Designing a minibinder against a Dictyostelium CENP-V/GFA domain-containing protein

Target sequence: MEINENTKEFFGSCHCGNVRFHCKLETELLNTETLRCNCSYCLKVRFWEIIVCPKDFKLLKGENDQGNYLNGSKVNDNYFCKGCGVNTYSLIKMEGVPNAPFYAVNVTTIEGITHEQLSKLKITFLDGATDNWQNEPKYHSHI

Starting binder sequence: NKKLAKKYGLAIAKSGSEYAKYWYVLLRRKFEKQGLSKKEEKRLVDEIFKLYKKYKKELAKANQ

In silico complex, binder last:
Amino acid sequence: MEINENTKEFFGSCHCGNVRFHCKLETELLNTETLRCNCSYCLKVRFWEIIVCPKDFKLLKGENDQGNYLNGSKVNDNYFCKGCGVNTYSLIKMEGVPNAPFYAVNVTTIEGITHEQLSKLKITFLDGATDNWQNEPKYHSHI
Amino acid sequence: NKKLAKKYGLAIAKSGSEYAKYWYVLLRRKFEKQGLSKKEEKRLVDEIFKLYKKYKKELAKANQ
Repeated sequence: MEINENTKEFFGSCHCGNVRFHCKLETELLNTETLRCNCSYCLKVRFWEIIVCPKDFKLLKGENDQGNYLNGSKVNDNYFCKGCGVNTYSLIKMEGVPNAPFYAVNVTTIEGITHEQLSKLKITFLDGATDNWQNEPKYHSHI
Repeated sequence: NKKLAKKYGLAIAKSGSEYAKYWYVLLRRKFEKQGLSKKEEKRLVDEIFKLYKKYKKELAKANQ
């Protein structure tokens, strides 16, 4: 499926193909805010994310081919493909968070998106390392 | 509204820093949908996160 300015949905997959899913969005993919955080976990796994409501997420393949890393409070499910190691998405279940539960989906798993399109996505850079969430980190080219 | 900022600041502090990213993003989107100007949104979000840091410290001391 080709991604264009009107696209409001996407398929995603890990590298080996064992895990595949589909996401719907409320706005066009190419205009949807994405997030990159310099916190320890996100930096180590290089997690570039887009938020998807649970009603808009569907796992198509690989339910039993995924590992689950529970970070911090051990509430959120950080899934990865056991076959290739790709961190595909996380399920954020924390009570009280607006619109929780929701999925944080790895942008780099999106099928059909070009390098040019990726380079133009809207990215909000977040400073988790200093717990200063409302201000963009001074350094972010390495995130 | 200071009452609202205290409510959210405390909620974020109780949820932990690992969720503060999502609180920031989702609250900002919520206030935008409610029609707050960018200036009003920034003021409210700044106050919320100021209180978050305050309550986070208070909760850490209570657990020692």

All structures and binding effects here are model predictions, and experiments might show something different.

1. E18Q and Y19M, in a binder loop, were predicted to be tolerated. Q18 still hydrogen-bonded to the backbone of target S73. M19 gave up the tyrosine's hydrogen bonds to target S73 and N76 but stayed against N76 and M94, suggesting that those bonds were dispensable. The starting binder remained the best design so far.

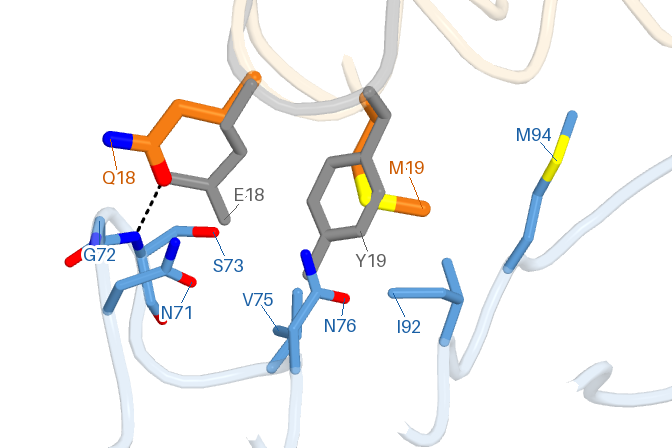
E18Q and Y19M near target S73, N76 and M94, with old side chains gray, new ones orange and target residues blue. These views use one predicted model apiece and draw its polar contacts as dashes; the text goes by what most predictions agree on, which may be fewer bonds.

2. R28N and R29K, in binder helix 2, were predicted to impair binding severely and were dropped. Both arginines had formed salt bridges with target E33. The short, neutral N28 made no steady contact, and K29 paired with target E26 instead. Leaving E33 without either partner probably explains the loss.

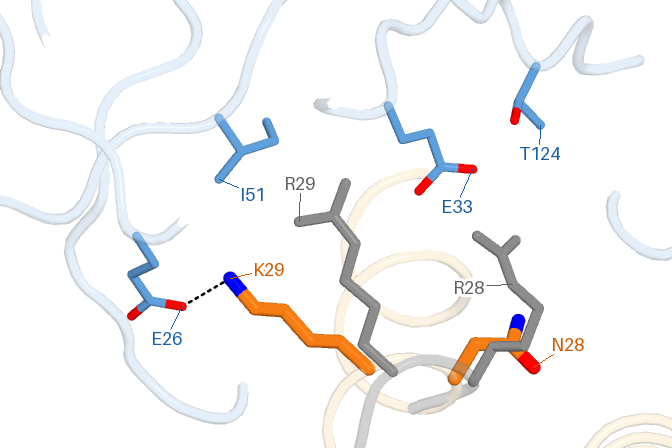
R28N and R29K with target E26 and E33.

3. With R28L and Y52K, the binder was far less likely to bind, by the model, and neither edit was kept. R28 had paired with target E33, and Y52, in helix 3, had hydrogen-bonded to target D131. Leucine cannot form a salt bridge, but the model could not place this binder reliably, so its new contacts are unknown.

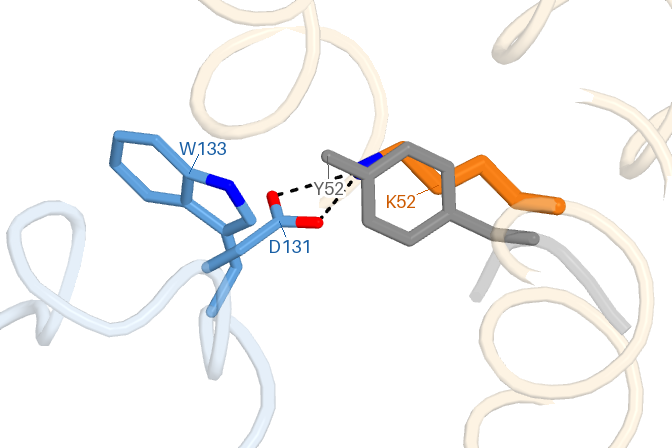
Y52K with target D131 and W133.

4. V25I and L26W, in helix 2, were predicted to improve binding, and both entered the best design so far. I25 kept the valine's contact with target L35, while W26 lay against target P98 without the leucine's contact with F102. Larger hydrophobic side chains may cover this nonpolar surface better, though the contacts do not clearly explain the gain.

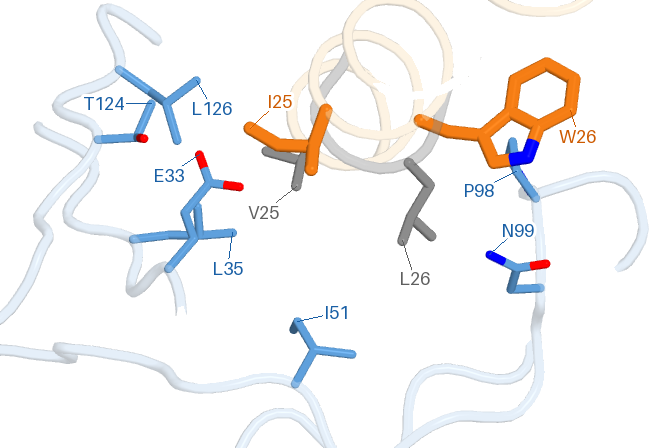
V25I and L26W near target L35 and P98.

5. S17D and D46N were expected to reduce affinity sharply and were discarded. Binder loop residue S17 had only grazed target D131 and W133, and the aspartate brought a negative charge close to D131. Position 46 remained marginal to target Q134, so repulsion at 17 seems the likelier cause.

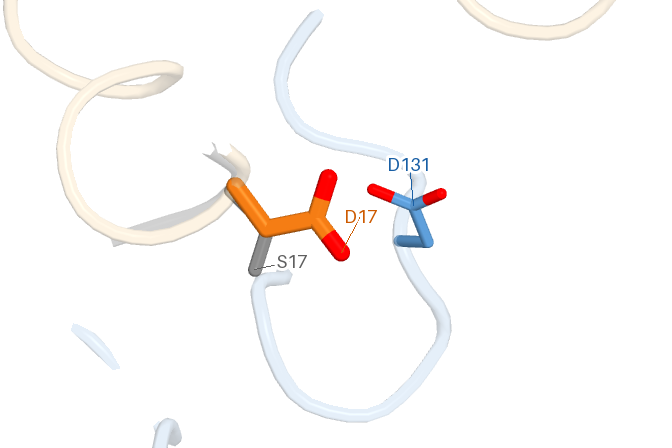
S17D beside target D131.

6. Predicted affinity was lower with W23G and V45I, so neither was retained. In helix 2, W23 had rested against target P98, a contact that glycine lost. In helix 3, I45 met target Q134 as valine had. Removing the ring probably cost packing, and glycine may also have loosened the helix.

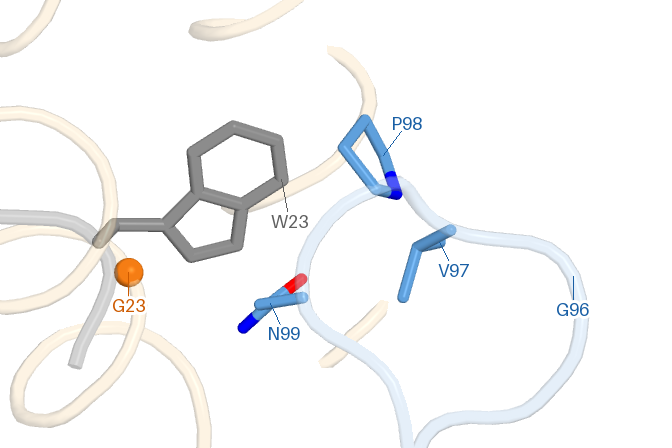
W23G by target G96, V97, P98 and N99.

7. Y22F and I25T were predicted to be damaging and were set aside. Binder Y22 had hydrogen-bonded to target E49 from among the hydrophobic I51, I92 and F102. Without the hydroxyl, F22 kept only I51 and I92, while the smaller, polar T25 scarcely reached target L35. Either loss could account for the result.

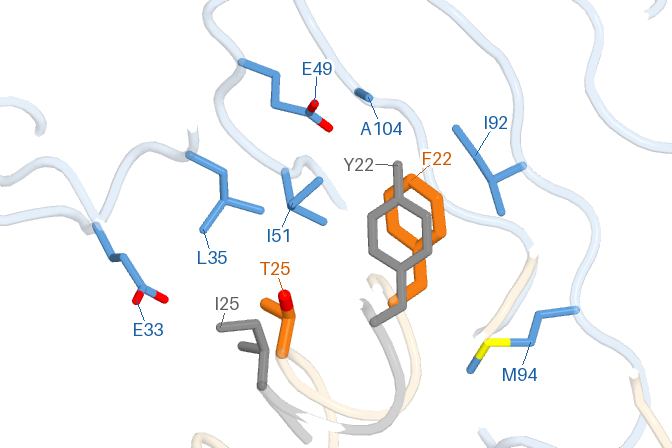
Y22F and I25T among target L35, E49, I51 and I92.

8. Y19E and Y24V left predicted affinity about the same and were not adopted. E19 lost the tyrosine's hydrogen bonds but lay along target M94, G96 and V97. V24 traded target L126 for W133 and kept Q134. Binder S17 gained hydrogen bonds to target D131 and W133, perhaps offsetting the losses.

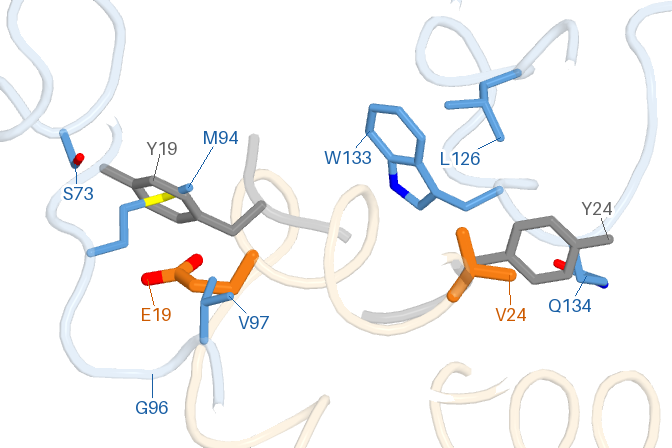
Y19E and Y24V near target M94, V97, W133 and Q134.

9. K21V and Y22W were predicted to impair binding greatly and were rejected. Valine kept the lysine's contact with target W133 but lost L126 and the salt bridge to E49. W22 still found hydrophobic neighbors but made no hydrogen bond to E49. That target carboxylate thus lost both polar partners, a plausible reason for so large a drop.

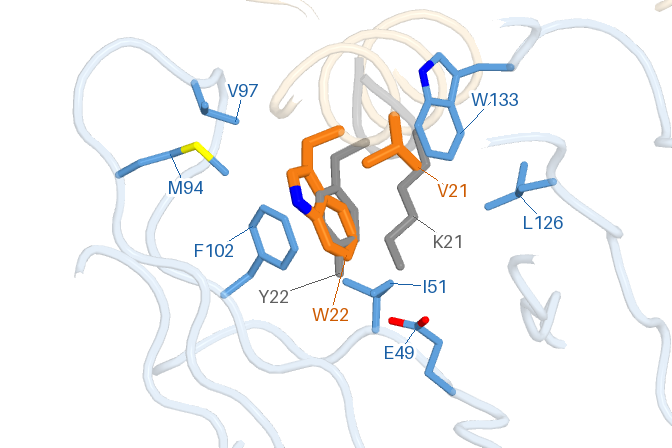
K21V and Y22W around target E49, I51, F102 and W133.

10. Y19H and K56R were predicted to be neutral, leaving the best design so far unchanged. H19 preserved the hydrogen bond to target N76 and the contacts with M94 and V97. In helix 3, R56 paired with target D131 just as lysine had, so either positive side chain appeared to serve.

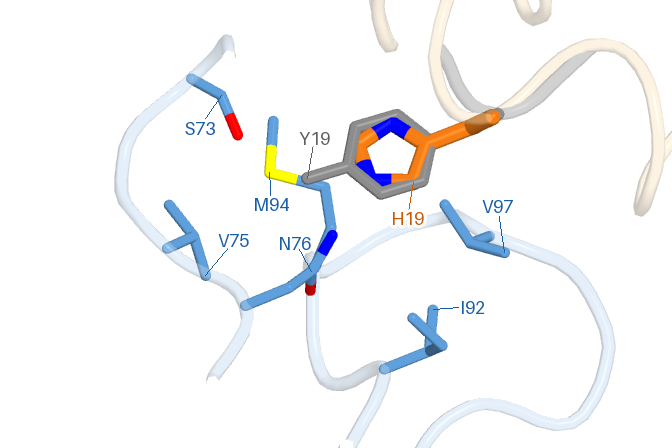
Y19H near target N76, M94 and V97.

11. E18N and F49M made the binder less likely to bind, by the model, and were not kept. N18 held one hydrogen bond to target S73 but lost the one to its backbone, and binder Y19 lost its hydrogen bonds too. M49 still touched target W133 and Q134, although a flexible chain may fit there less well than a ring. The contacts did not single out a cause.

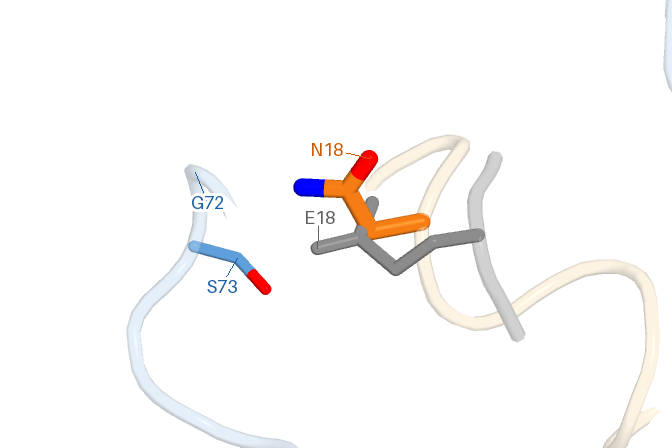
E18N beside target G72 and S73.

12. S15V and K21R were predicted to be advantageous, and both joined the best design so far. In helix 1, serine had only brushed target M94 and V97, whereas valine settled against G96 and V97. R21 kept the lysine's salt bridge to target E49 and its contacts with L126 and W133, and also reached C37. Binder W23 gained a hydrogen bond to the backbone of target G96. Closer packing at either edited site may have helped.

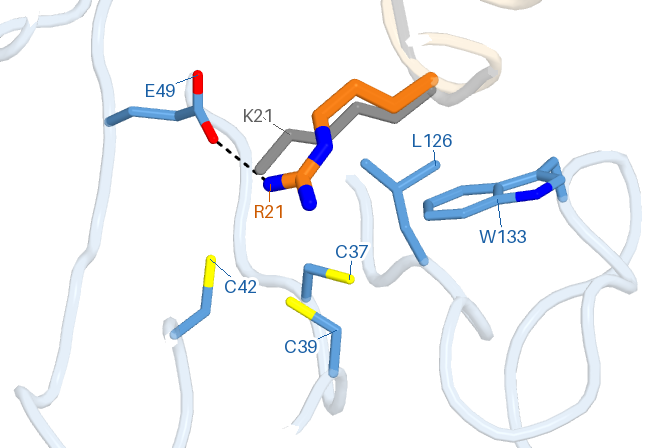
K21R among target C37, E49, L126 and W133.

13. D46N and Y52D were expected to reduce affinity and were dropped. N46 gained a hydrogen bond to target Q134, but D52 replaced the tyrosine's hydrogen bond and packing at target D131 with a nearby like charge. As in trial 5, repulsion from D131 is a reasonable inference, although both trials also included D46N.

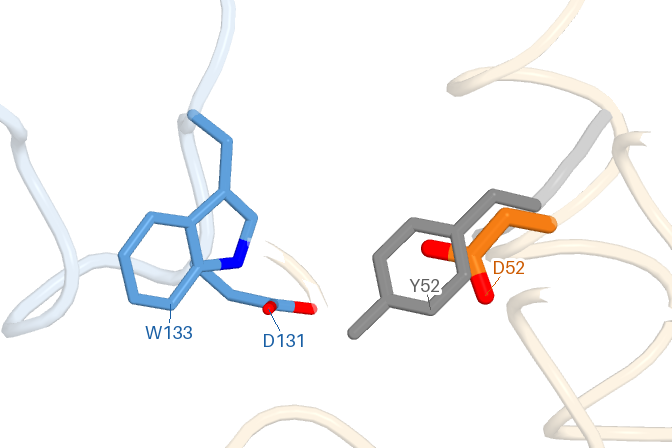
Y52D with target D131 and W133.

14. K42A and V45A, in helix 3, were predicted to be tolerated but were not carried forward. A42 lost the lysine's hydrogen bond to target N135, while A45 still touched target Q134 and binder D46 gained a hydrogen bond to it. This edge of the interface seemed undemanding.

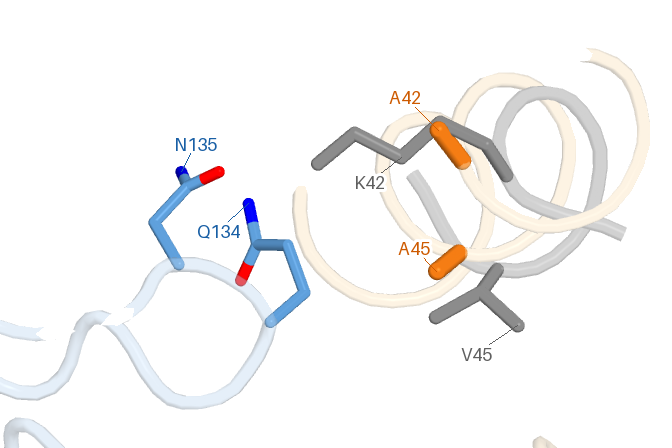
K42A and V45A near target Q134 and N135.

15. Predicted affinity was much lower with V15Y and R29F, and both were discarded. The bulky Y15 only skimmed target E95 and G96, losing the valine's fit against G96 and V97. F29 could not maintain the salt bridge to target E33. Both changes may have contributed, and the second echoed trial 2.

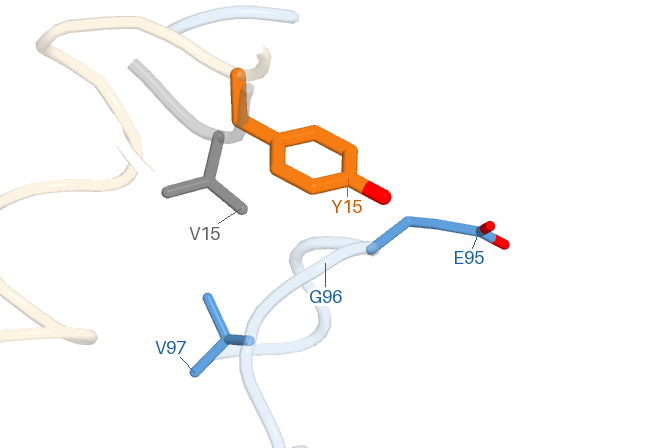
V15Y by target E95, G96 and V97.

16. S17R and E18D made no appreciable difference to predicted binding and were not adopted. R17 hydrogen-bonded to the backbone of target G128 and A129 and lay against D131, while the shorter D18 lost the glutamate's hydrogen bonds to target S73. A gain at one position may have balanced a loss at the other.

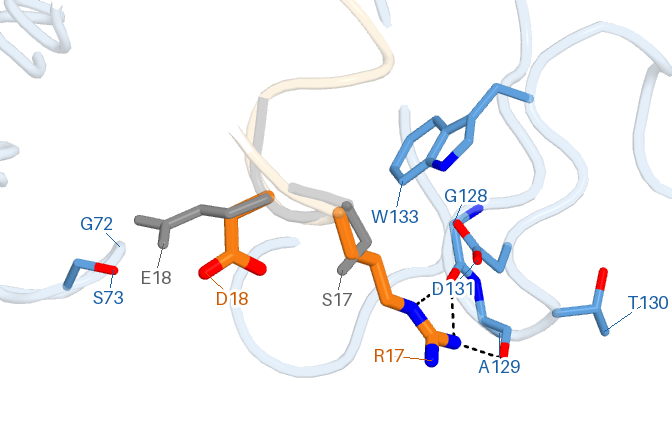
S17R and E18D near target S73, G128, A129 and D131.

The best design overall came from trial 12, carried S15V, K21R, V25I and L26W, and had a confidently predicted interface.

Final binder sequence: NKKLAKKYGLAIAKVGSEYARYWYIWLRRKFEKQGLSKKEEKRLVDEIFKLYKKYKKELAKANQ

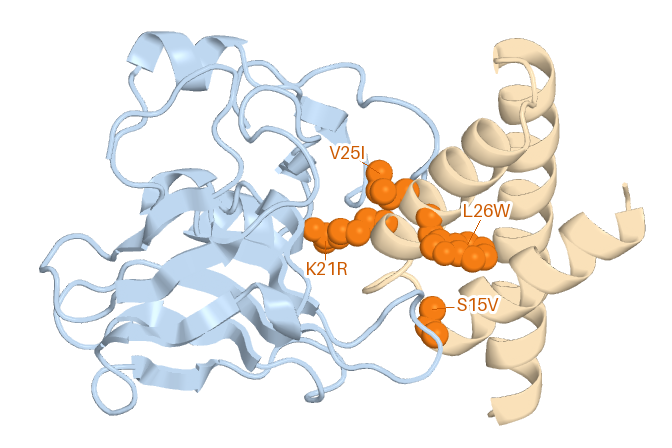
The final complex, with the target pale blue, the binder pale orange and side chains that differ from the start as orange spheres.

The predictions favor an interface built on binder helix 2, although paired edits leave each residue's share uncertain. Target E49 appears to want a long positive side chain at binder position 21 and a tyrosine at 22, whose ring also meets target I51, I92 and F102. Target E33 is best served by arginines at both 28 and 29; every design that replaced either was predicted to bind far worse.

Around these, the model favors hydrophobic packing: valine at 15 against target G96 and V97, tryptophans at 23 and 26 against P98, isoleucine at 25 against L35, and phenylalanine at 49 against W133. Target D131 suits tyrosine at 52 and lysine or arginine at 56. Binder positions 19, 24, 42 and 45 look more forgiving. The changes to avoid, by these predictions, are acidic residues at 17 or 52 near D131, a bulky ring at 15, glycine at 23, and anything that strips target E33 or E49 of its partners.